Antibody Mutations at the Surface of a Ribonuclease P Protein

The target was the ribonuclease P protein component from unclassified Gammaproteobacteria.

Target sequence: MSLRRAGPRDASACPSSGVPGRRKRFAKQSRLDHPLEFKRVFRSSHRSVDRLFVAVARVNDKEQARLGLAISKKWVKKAVVRNRLKRQIRESFRKHQTQLAGLDIVVMTNRAPGQPSNKQISESLQNHWLTLLKKCEQSSSQ

Starting antibody Fv, numbered sequentially along each chain: VH: EVQLVESGGGLVQPGGSLRLSCAASGFTSKASHTHWVRQAPGKGLEWVASISTSTGETYYADSVKGRFTISADTSKNTAYLQMNSLRAEDTAVYYCARGGAPWKQYWGQGTLVTVSS VL: DIQMTQSPSSLSASVGDRVTITCRASQRVSDNSFLAWYQQKPGKAPKLLIYSDVILKSGVPSRFSGSRSGTDFTLTISSLQPEDFATYYCQQQHSWIYFTFGQGTKVEIK

Predicted complex (target, then binder):
């Protein structure tokens, strides 16, 4: 399967110009890859729940955000739907990665997400990001 | 305890050079993003430069591009701002700042640079 | 190249007044950006009040709030207190770069 490269849509600045717009990719270091990392998030986490998603987060000791996905075949039977949800979650995460710095986050679907539009998914995730940020900050030590 | 301490400010003539240091202590992460922000007397805050130690990327405000160089020494947990071809308008208090989670914004106390004949 | 235009540049107010400070981005803020609000008193480094456009930092009094409508961002102090006389800055952060500050708003006692 060939993977097509999406063209740059943001206005990338020349290096050293000081202009924002540099596109961030979903880097390997932004992923939660190991079962132990997922377990840590679940054990010591703050939760945000709506009809579409359950998102959990903990503060990490890094200065960047990391994302794990747990999209169950149990609740989302068709692979094409699961892949669409994963892409939407990764895209929202990438767009908010600076805001989410310092958090390890796992996103799961809720039991019956239905057939949400892209707009509904995007708005749900934005609300989850803000909720997790507030909860993680409130629980941080001084 | 997390601390950022700037040093290296002082009086310098126009056209001169100065090197500022930002020593960090109490941070557990080696990957960091360090920033210089300045404030001229009686004026607002102006972003100057940023560096990522994990990627080596640097960015500069147009007002300092070509004259200032930001660098870092991760073994000393210290960032630097080399300022060349200084001008009177570079007179300011220079703060270093280091970000983490968006609510964790650390700032130093500032170091004064005066560029005057 | 996003500019943050902050208004007013200064204002005079009495204790108990409602104060509103506005920042406008010159164009839509790109992905991976957010606005923060800072308070600064003379001789001190800026203090973070609001992060991620609208979230009040813990320990900041609830009389402070932030809001967003499109490219317009607002800091509101619902009932001004004597300790609130300071200069306020908005700041756009993009990716990991501390970017563009507003010009500042000096809040003075009437």
């Amino acid at each position: 399967m060939s993977l097509r490269r999406a063209g740059p849509r943001d206005a990338s600045a020349c290096p050293s110009s000081g202009v924002p717009g540099r596109r961030k990719r979903f880097a390997k270091q932004s992923r939660l890859d190991h079962p132990l990392e997922f377990k840590r998030v679940f054990r010591s986490s703050h939760r945000s729940v709506d009809r579409l998603f359950v998102a959990v987060a903990r503060v990490n000791d890094k200065e960047q955000a990391r994302l794990g996905l747990a999209i169950s075949k149990k609740w989302v039977k068709k692979a094409v739907v699961r892949n669409r949800l994963k892409r939407q979650i990764r895209e929202s995460f990438r767009k908010h990665q600076t805001q989410l710095a310092g958090l390890d986050i796992v996103v799961m679907t809720n039991r019956a997400p239905g057939q949400p539009s892209n707009k509904q998914i995007s708005e749900s995730l934005q609300n989850h990001w803000l909720t997790l940020l507030k909860k993680c900050e409130q629980s941080s030590s001084q | 305890e997390v601390q950022l301490v700037e040093s290296g400010g002082g009086l310098v003539q126009p056209g001169g050079s100065l090197r500022l240091s930002c020593a960090a202590s109490g941070f557990t992460s080696k990957a960091s993003h360090t920033h210089w922000v300045r404030q001229a007397p009686g004026k607002g805050l102006e972003w100057v430069a940023s560096i990522s130690t994990s990627t080596g990327e640097t960015y500069y405000a147009d007002s300092v591009k070509g004259r200032f160089t930001i660098s870092a020494d991760t073994s000393k947990n210290t960032a630097y701002l080399q300022m060349n071809s200084l001008r009177a308008e570079d007179t300011a208090v220079y703060y270093c700042a280091r970000g983490g989670a968006p609510w964790k914004q650390y700032w130093g106390q500032g170091t004064l640079v005066t560029v005057s004949s | 190249d996003i500019q943050m235009t902050q208004s007013p540049s200064s204002l005079s107010a009495s204790v108990g007044d409602r104060v509103t400070i506005t920042c406008r981005a010159s164009q839509r803020v790109s992905d991976n950006s957010f606005l923060a609000w800072y308070q600064q008193k003379p001789g001190k480094a800026p203090k973070l009040l609001i992060y991620s456009d609208v979230i009040l930092k813990s320990g900041v009094p609830s009389r402070f709030s932030g809001s967003r409508s499109g490219t317009d961002f607002t800091l509101t102090i619902s009932s001004l207190q004597p300790e609130d006389f300071a200069t306020y800055y908005c700041q756009q952060q993009h990716s990991w770069i501390y970017f563009t500050f507003g010009q500042g708003t000096k809040v003075e006692i009437k």

All structures and binding outcomes described here are computational predictions, and none has been measured.

Trial 1 introduced heavy Ala101Arg + light Phe34Tyr. The alanine had only grazed target Ala101 and Gly102, while the phenylalanine lay against target Thr98 and Gln99. The pair was predicted to be helpful and became the running best. The arginine reached target Val59 and hydrogen-bonded to the backbone of Asn60, and the tyrosine kept the old ring's contacts. As the antibody shifted, heavy Ser54 gained a hydrogen bond to target Glu63, and heavy Glu57 lost its salt bridge to target Arg22. Arginine's reach may have mattered, although neither mutation was tested alone.

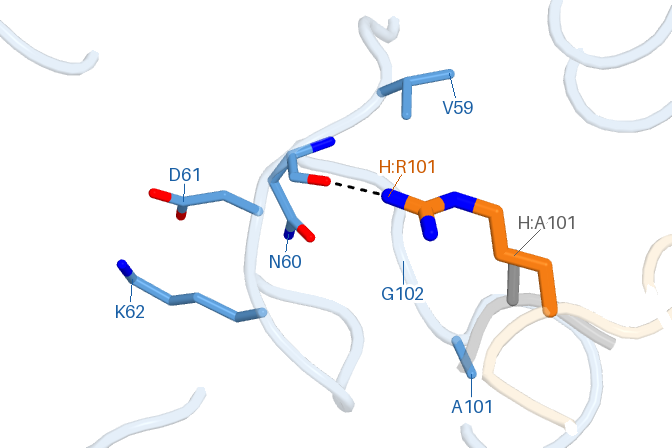
Heavy Ala101Arg near target Val59, Asn60, Ala101 and Gly102, with the old side chain gray, the new one orange and target residues blue. Here and below, any dashes link polar atoms that lie close in one sampled model; the description keeps to bonds found in a majority of the models.

Trial 2 made heavy Trp103Phe + light Trp96Ser. The heavy tryptophan had covered target Val59, Leu133, Cys136 and Glu137, and the light one rested on target Thr98 and Ala101. This change was predicted to be very harmful and was discarded. Phenylalanine made only glancing contacts, serine scarcely reached target Thr98, and light Asp31 lost a salt bridge to target Arg94. Loosening both patches at once probably cost more than the contacts gained elsewhere could repay.

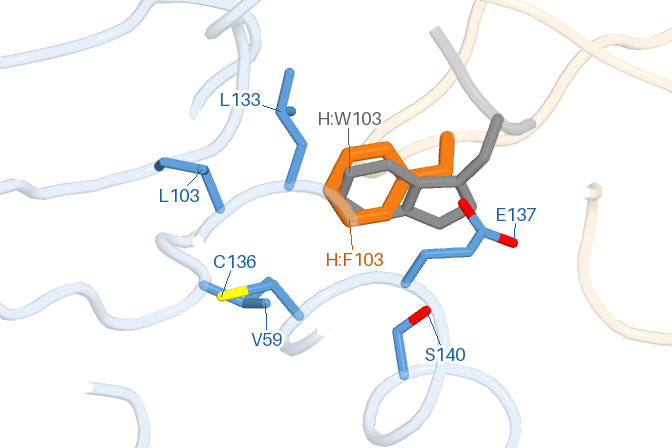
Heavy Trp103Phe among target Val59, Leu133, Cys136 and Glu137.

Trial 3 combined light Tyr51Ser + light Ile55Met. The tyrosine, a framework residue, had leaned on target Glu137 and hydrogen-bonded to it, and the isoleucine sat against target Leu130, Leu133 and Lys134. Predicted to be very harmful, the pair was dropped. Methionine retained the isoleucine's partners and added target Glu137, but serine made no lasting contact. The likelier cause was that serine was too short to carry a hydroxyl to the carboxylate.

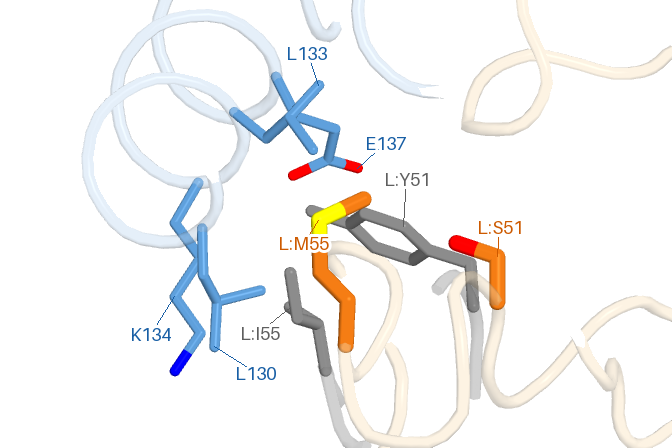
Light Tyr51Ser + light Ile55Met beside target Leu130, Leu133, Lys134 and Glu137, with the old binder overlaid on the new pose.

Trial 4 tested light Ser52Thr + light Ser58Asn. The first serine had brushed target Gln99, Leu130 and Leu133, and the second bonded through its backbone to target Glu137. The mutations were predicted to be harmless but brought no gain, so the running best stood. Threonine hydrogen-bonded to target Gln99 and pressed against Leu130, while asparagine kept the backbone bond and lay closer against target Glu137. The added contacts did not explain the unchanged result.

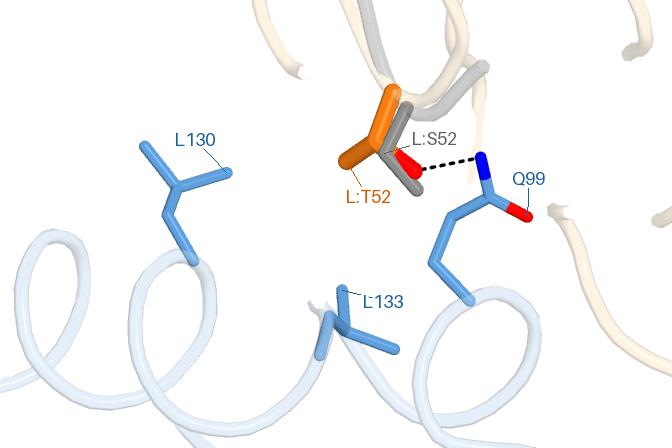
Light Ser52Thr with target Gln99, Leu130 and Leu133.

Trial 5 brought together light Tyr51Phe + light Ser52His + light Ser58Asn. The tyrosine and the backbone of light Ser58 had both bonded to target Glu137, while light Ser52 lay loosely near target Gln99. The combination was predicted to be very harmful and was not kept. Phenylalanine still touched target Glu137 but could not hydrogen-bond to it, histidine met target Gln99 and Leu133, and asparagine preserved the backbone bond. Together with trial 3, this suggested a need for the tyrosine hydroxyl, although the bulkier histidine may also have contributed.

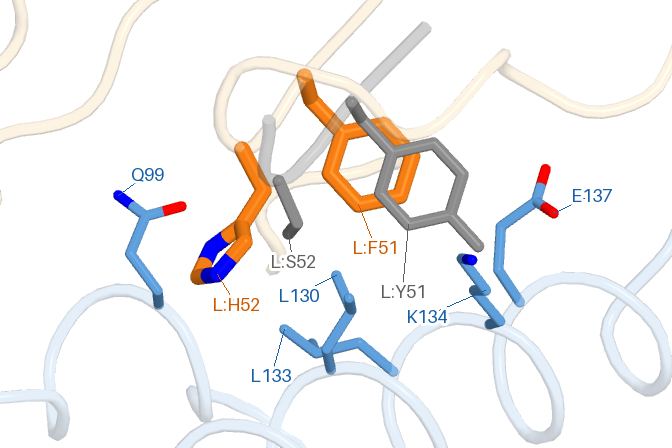
Light Tyr51Phe + light Ser52His near target Gln99, Leu133 and Glu137.

Trial 6 introduced light Asp31Trp + light Leu56Arg. The aspartate had formed a salt bridge with target Arg94 and touched Lys95, whereas the leucine hardly met target Glu137. The pair was predicted to be harmful, leaving the running best in place. Neither new side chain made more than slight contact, and light Asn32 lost a hydrogen bond to the backbone of target Arg94. This basic patch probably suited a small acid better than a large neutral ring.

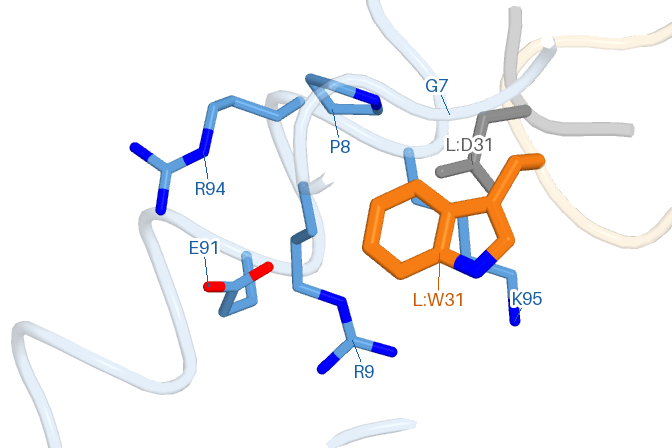
Light Asp31Trp near target Glu91, Arg94 and Lys95.

Trial 7 made light Ile55Leu + light Ile97Tyr. The first isoleucine had rested on target Leu130, Leu133 and Lys134, and the second had no consistent partner. These mutations were predicted to be helpful and were carried forward. Leucine occupied the same patch, and the backbone of neighboring light Leu56 gained a hydrogen bond to target Lys134. Tyrosine lay against target Arg22 and hydrogen-bonded to it. Moving the branch point outward may have let the leucine's loop settle against the helix, but either mutation could have supplied the gain.

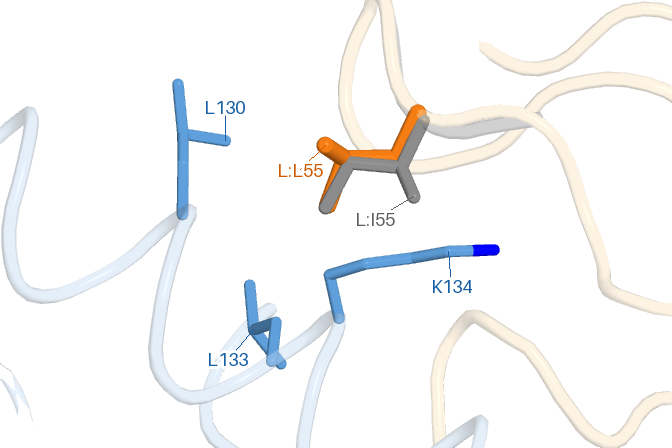
Light Ile55Leu against target Leu130, Leu133 and Lys134.

Trial 8 applied heavy Arg101Ser + light Leu55Ile + light Tyr97Ile. The arginine had bonded to the backbone of target Asn60 and touched Gly102, while the two light residues held the contacts just described. The set was predicted to be harmful and was rejected. Serine only skimmed target Ala101 and Gly102, and hydrogen bonds to target Asn60, Arg22, Gln99 and Lys134 disappeared. Reversing trial 7 might alone have accounted for the decline, so the arginine's share remained uncertain.

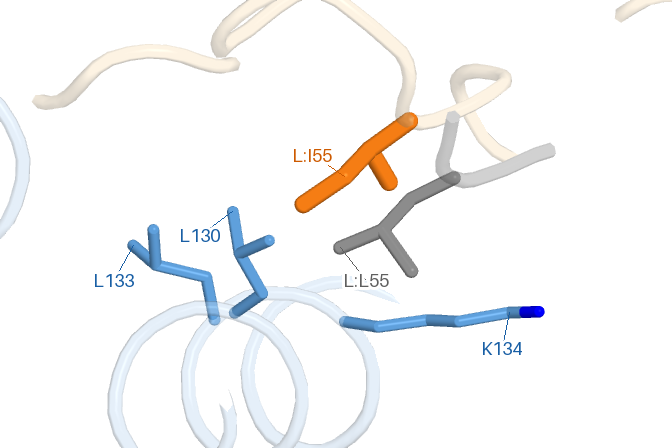
Light Leu55Ile against target Leu130, Leu133 and Lys134.

Trial 9 paired light Asn32Leu + light Tyr98Asp. The asparagine had hydrogen-bonded to the target backbone at Arg94, Lys95, Gln97 and Thr98, and also to the Thr98 side chain. The tyrosine had no stable target contact. A harmful effect was predicted, and the pair was set aside. Leucine merely rested on target Lys95, and aspartate found no partner. Losing the amide and its bonding network was the probable cause, though an indirect effect of the aspartate could not be excluded.

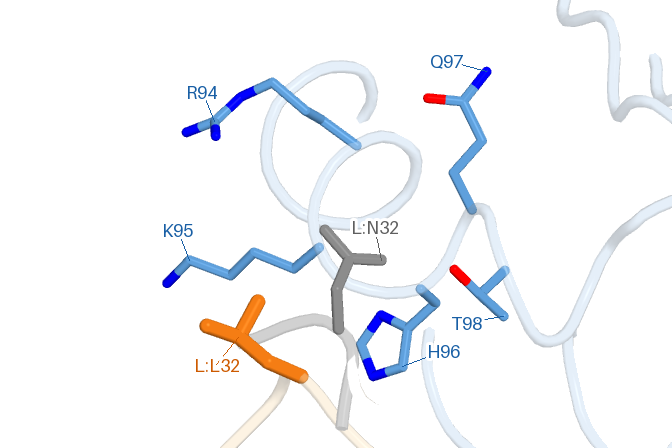
Light Asn32Leu alongside target Arg94 through Thr98.

Trial 10 tested light Ser58Tyr + light Tyr97Phe. The serine had bonded to target Glu137 through both backbone and side chain, and the tyrosine engaged target Arg22. The exchange was predicted to be harmless, with no advantage over the running best, which was retained. The new tyrosine kept the backbone bond and lay across target Glu137 and Ser141, while phenylalanine lost hold of target Arg22. Either gains and losses cancelled, or these side-chain contacts mattered little.

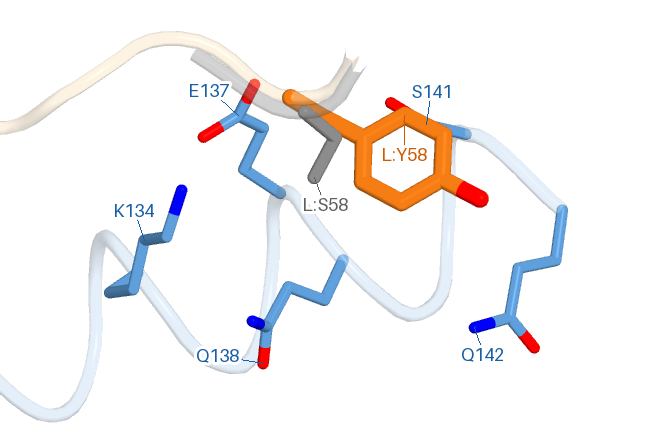
Light Ser58Tyr near target Glu137, Gln138 and Ser141.

Trial 11 introduced heavy Ser29Ala + light Leu55Tyr. The serine had just reached target Glu63, and the leucine fitted against target Leu130, Leu133 and Lys134. The mutations were predicted to be very harmful and went no further. Alanine made no regular contact, and tyrosine kept target Leu130 and Lys134 but not Leu133. Other light-chain contacts with target Gln99, Thr98 and Arg22 also lapsed. A rigid ring may have fitted this helical surface less well than an aliphatic chain.

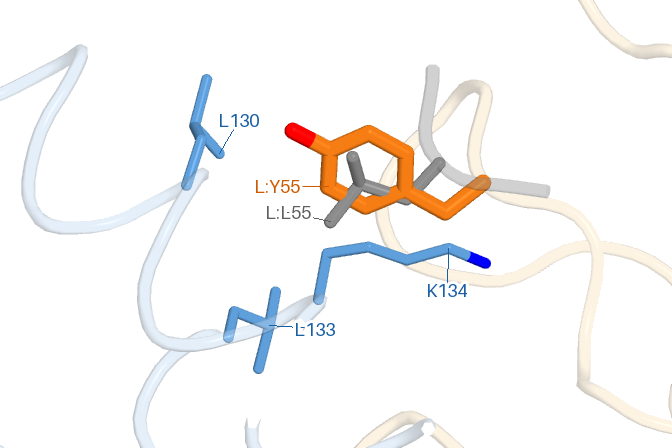
Light Leu55Tyr against target Leu130, Leu133 and Lys134.

Trial 12 combined heavy Gly100Leu + heavy Trp103Gly + light Trp96Ile. The glycine had lightly touched target Glu63, Ala101 and Gly102. The heavy tryptophan lay on target Leu103, Leu133, Cys136 and Glu137 and hydrogen-bonded to Ser140, while the light one covered target Gln97 and Thr98. The trio was predicted to be helpful and became the running best. Leucine pressed against target Glu63, isoleucine held target Thr98, and the new glycine only grazed target Glu137. In the shifted pose, heavy Thr28 bonded to target Gln142 and heavy Ala31 met target Lys62, while heavy Arg101 gave up target Asn60 and reached Leu100. Removing the heavy tryptophan may have allowed a compensating rearrangement, and unlike in trial 2, light position 96 stayed engaged. No single mutation could be credited.

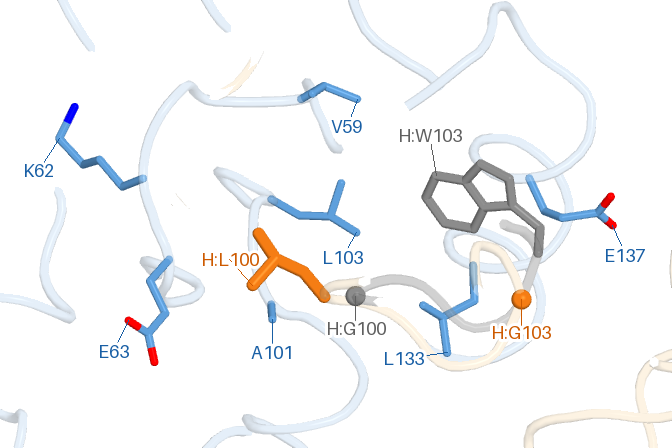
Heavy Gly100Leu + heavy Trp103Gly with target Glu63, Leu103, Leu133 and Glu137.

Trial 13 made heavy His33Tyr + heavy Gly103Thr + heavy Tyr106Gln. The histidine had touched and hydrogen-bonded to target Glu63, while the glycine skirted target Glu137 and the tyrosine target Ser141 and Gln142. Predicted to be harmful, these changes were discarded. The new tyrosine met target Glu63 without a hydrogen bond, threonine rested on target Glu137, and glutamine had no steady partner. Heavy Thr28 also lost its bond to target Gln142. The missing histidine bond or a disturbed loop shape could have been responsible.

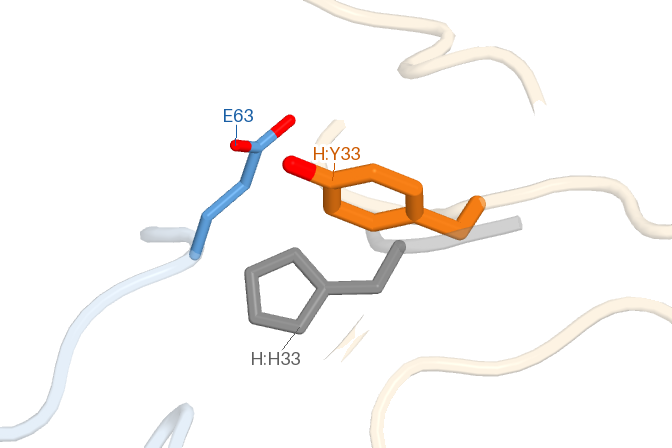
Heavy His33Tyr beside target Glu63.

Trial 14 tested light Ser95Ala + light Tyr97Ala. By now the serine had no persistent contact, and the tyrosine lay against target Pro20. The pair was predicted to be harmless but did not displace the running best. Neither alanine engaged the target, suggesting that both original side chains were dispensable in this pose.

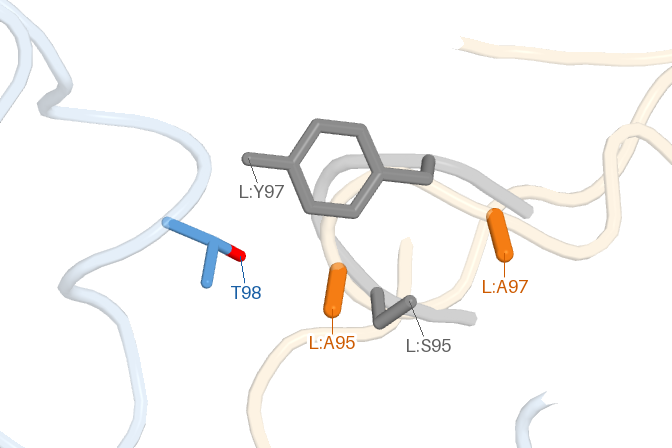
Light Ser95Ala + light Tyr97Ala with target Thr98, the old binder overlaid on the new pose.

The overall best was the design from trial 12, which was predicted to bind far better than the start and had a confidently modelled interface. It carried heavy Gly100Leu + heavy Ala101Arg + heavy Trp103Gly + light Phe34Tyr + light Ile55Leu + light Trp96Ile + light Ile97Tyr.

Final sequence: VH: EVQLVESGGGLVQPGGSLRLSCAASGFTSKASHTHWVRQAPGKGLEWVASISTSTGETYYADSVKGRFTISADTSKNTAYLQMNSLRAEDTAVYYCARGLRPGKQYWGQGTLVTVSS VL: DIQMTQSPSSLSASVGDRVTITCRASQRVSDNSYLAWYQQKPGKAPKLLIYSDVLLKSGVPSRFSGSRSGTDFTLTISSLQPEDFATYYCQQQHSIYYFTFGQGTKVEIK

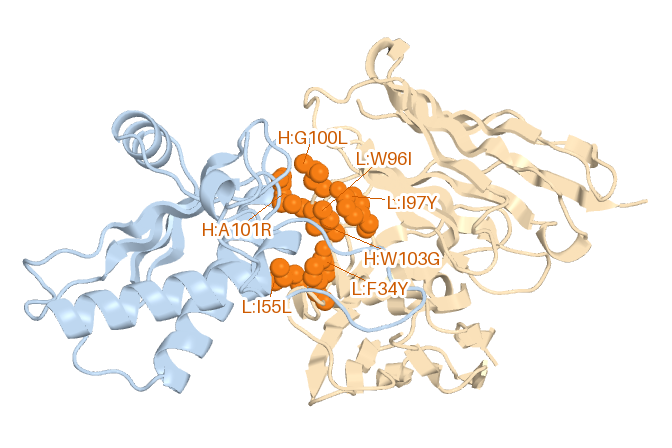
The whole final complex, with the target pale blue, the binder pale orange and side chains that differ from the start as orange spheres.

Against this target, the predictions favored well-placed polar groups and moderately sized hydrophobic side chains, though the evidence always came from combined mutations. Target Arg94 through Thr98 was suited by an acid at light 31, an amide at light 32 and a nonpolar contact at light 96. The target helix from Leu130 to Glu137 was best served by tyrosine at light 51 and leucine at light 55. Around target Glu63 and Ala101, the favored arrangement was heavy His33, Leu100 and Arg101, accompanied by glycine at heavy 103. Light positions 58, 95 and 97 appeared tolerant. The predictions argued against removing the hydrogen-bonding groups at light 32, light 51 or heavy 33, against aromatic rings at light 31 or 55, and against shrinking both interface tryptophans without enough compensating contact.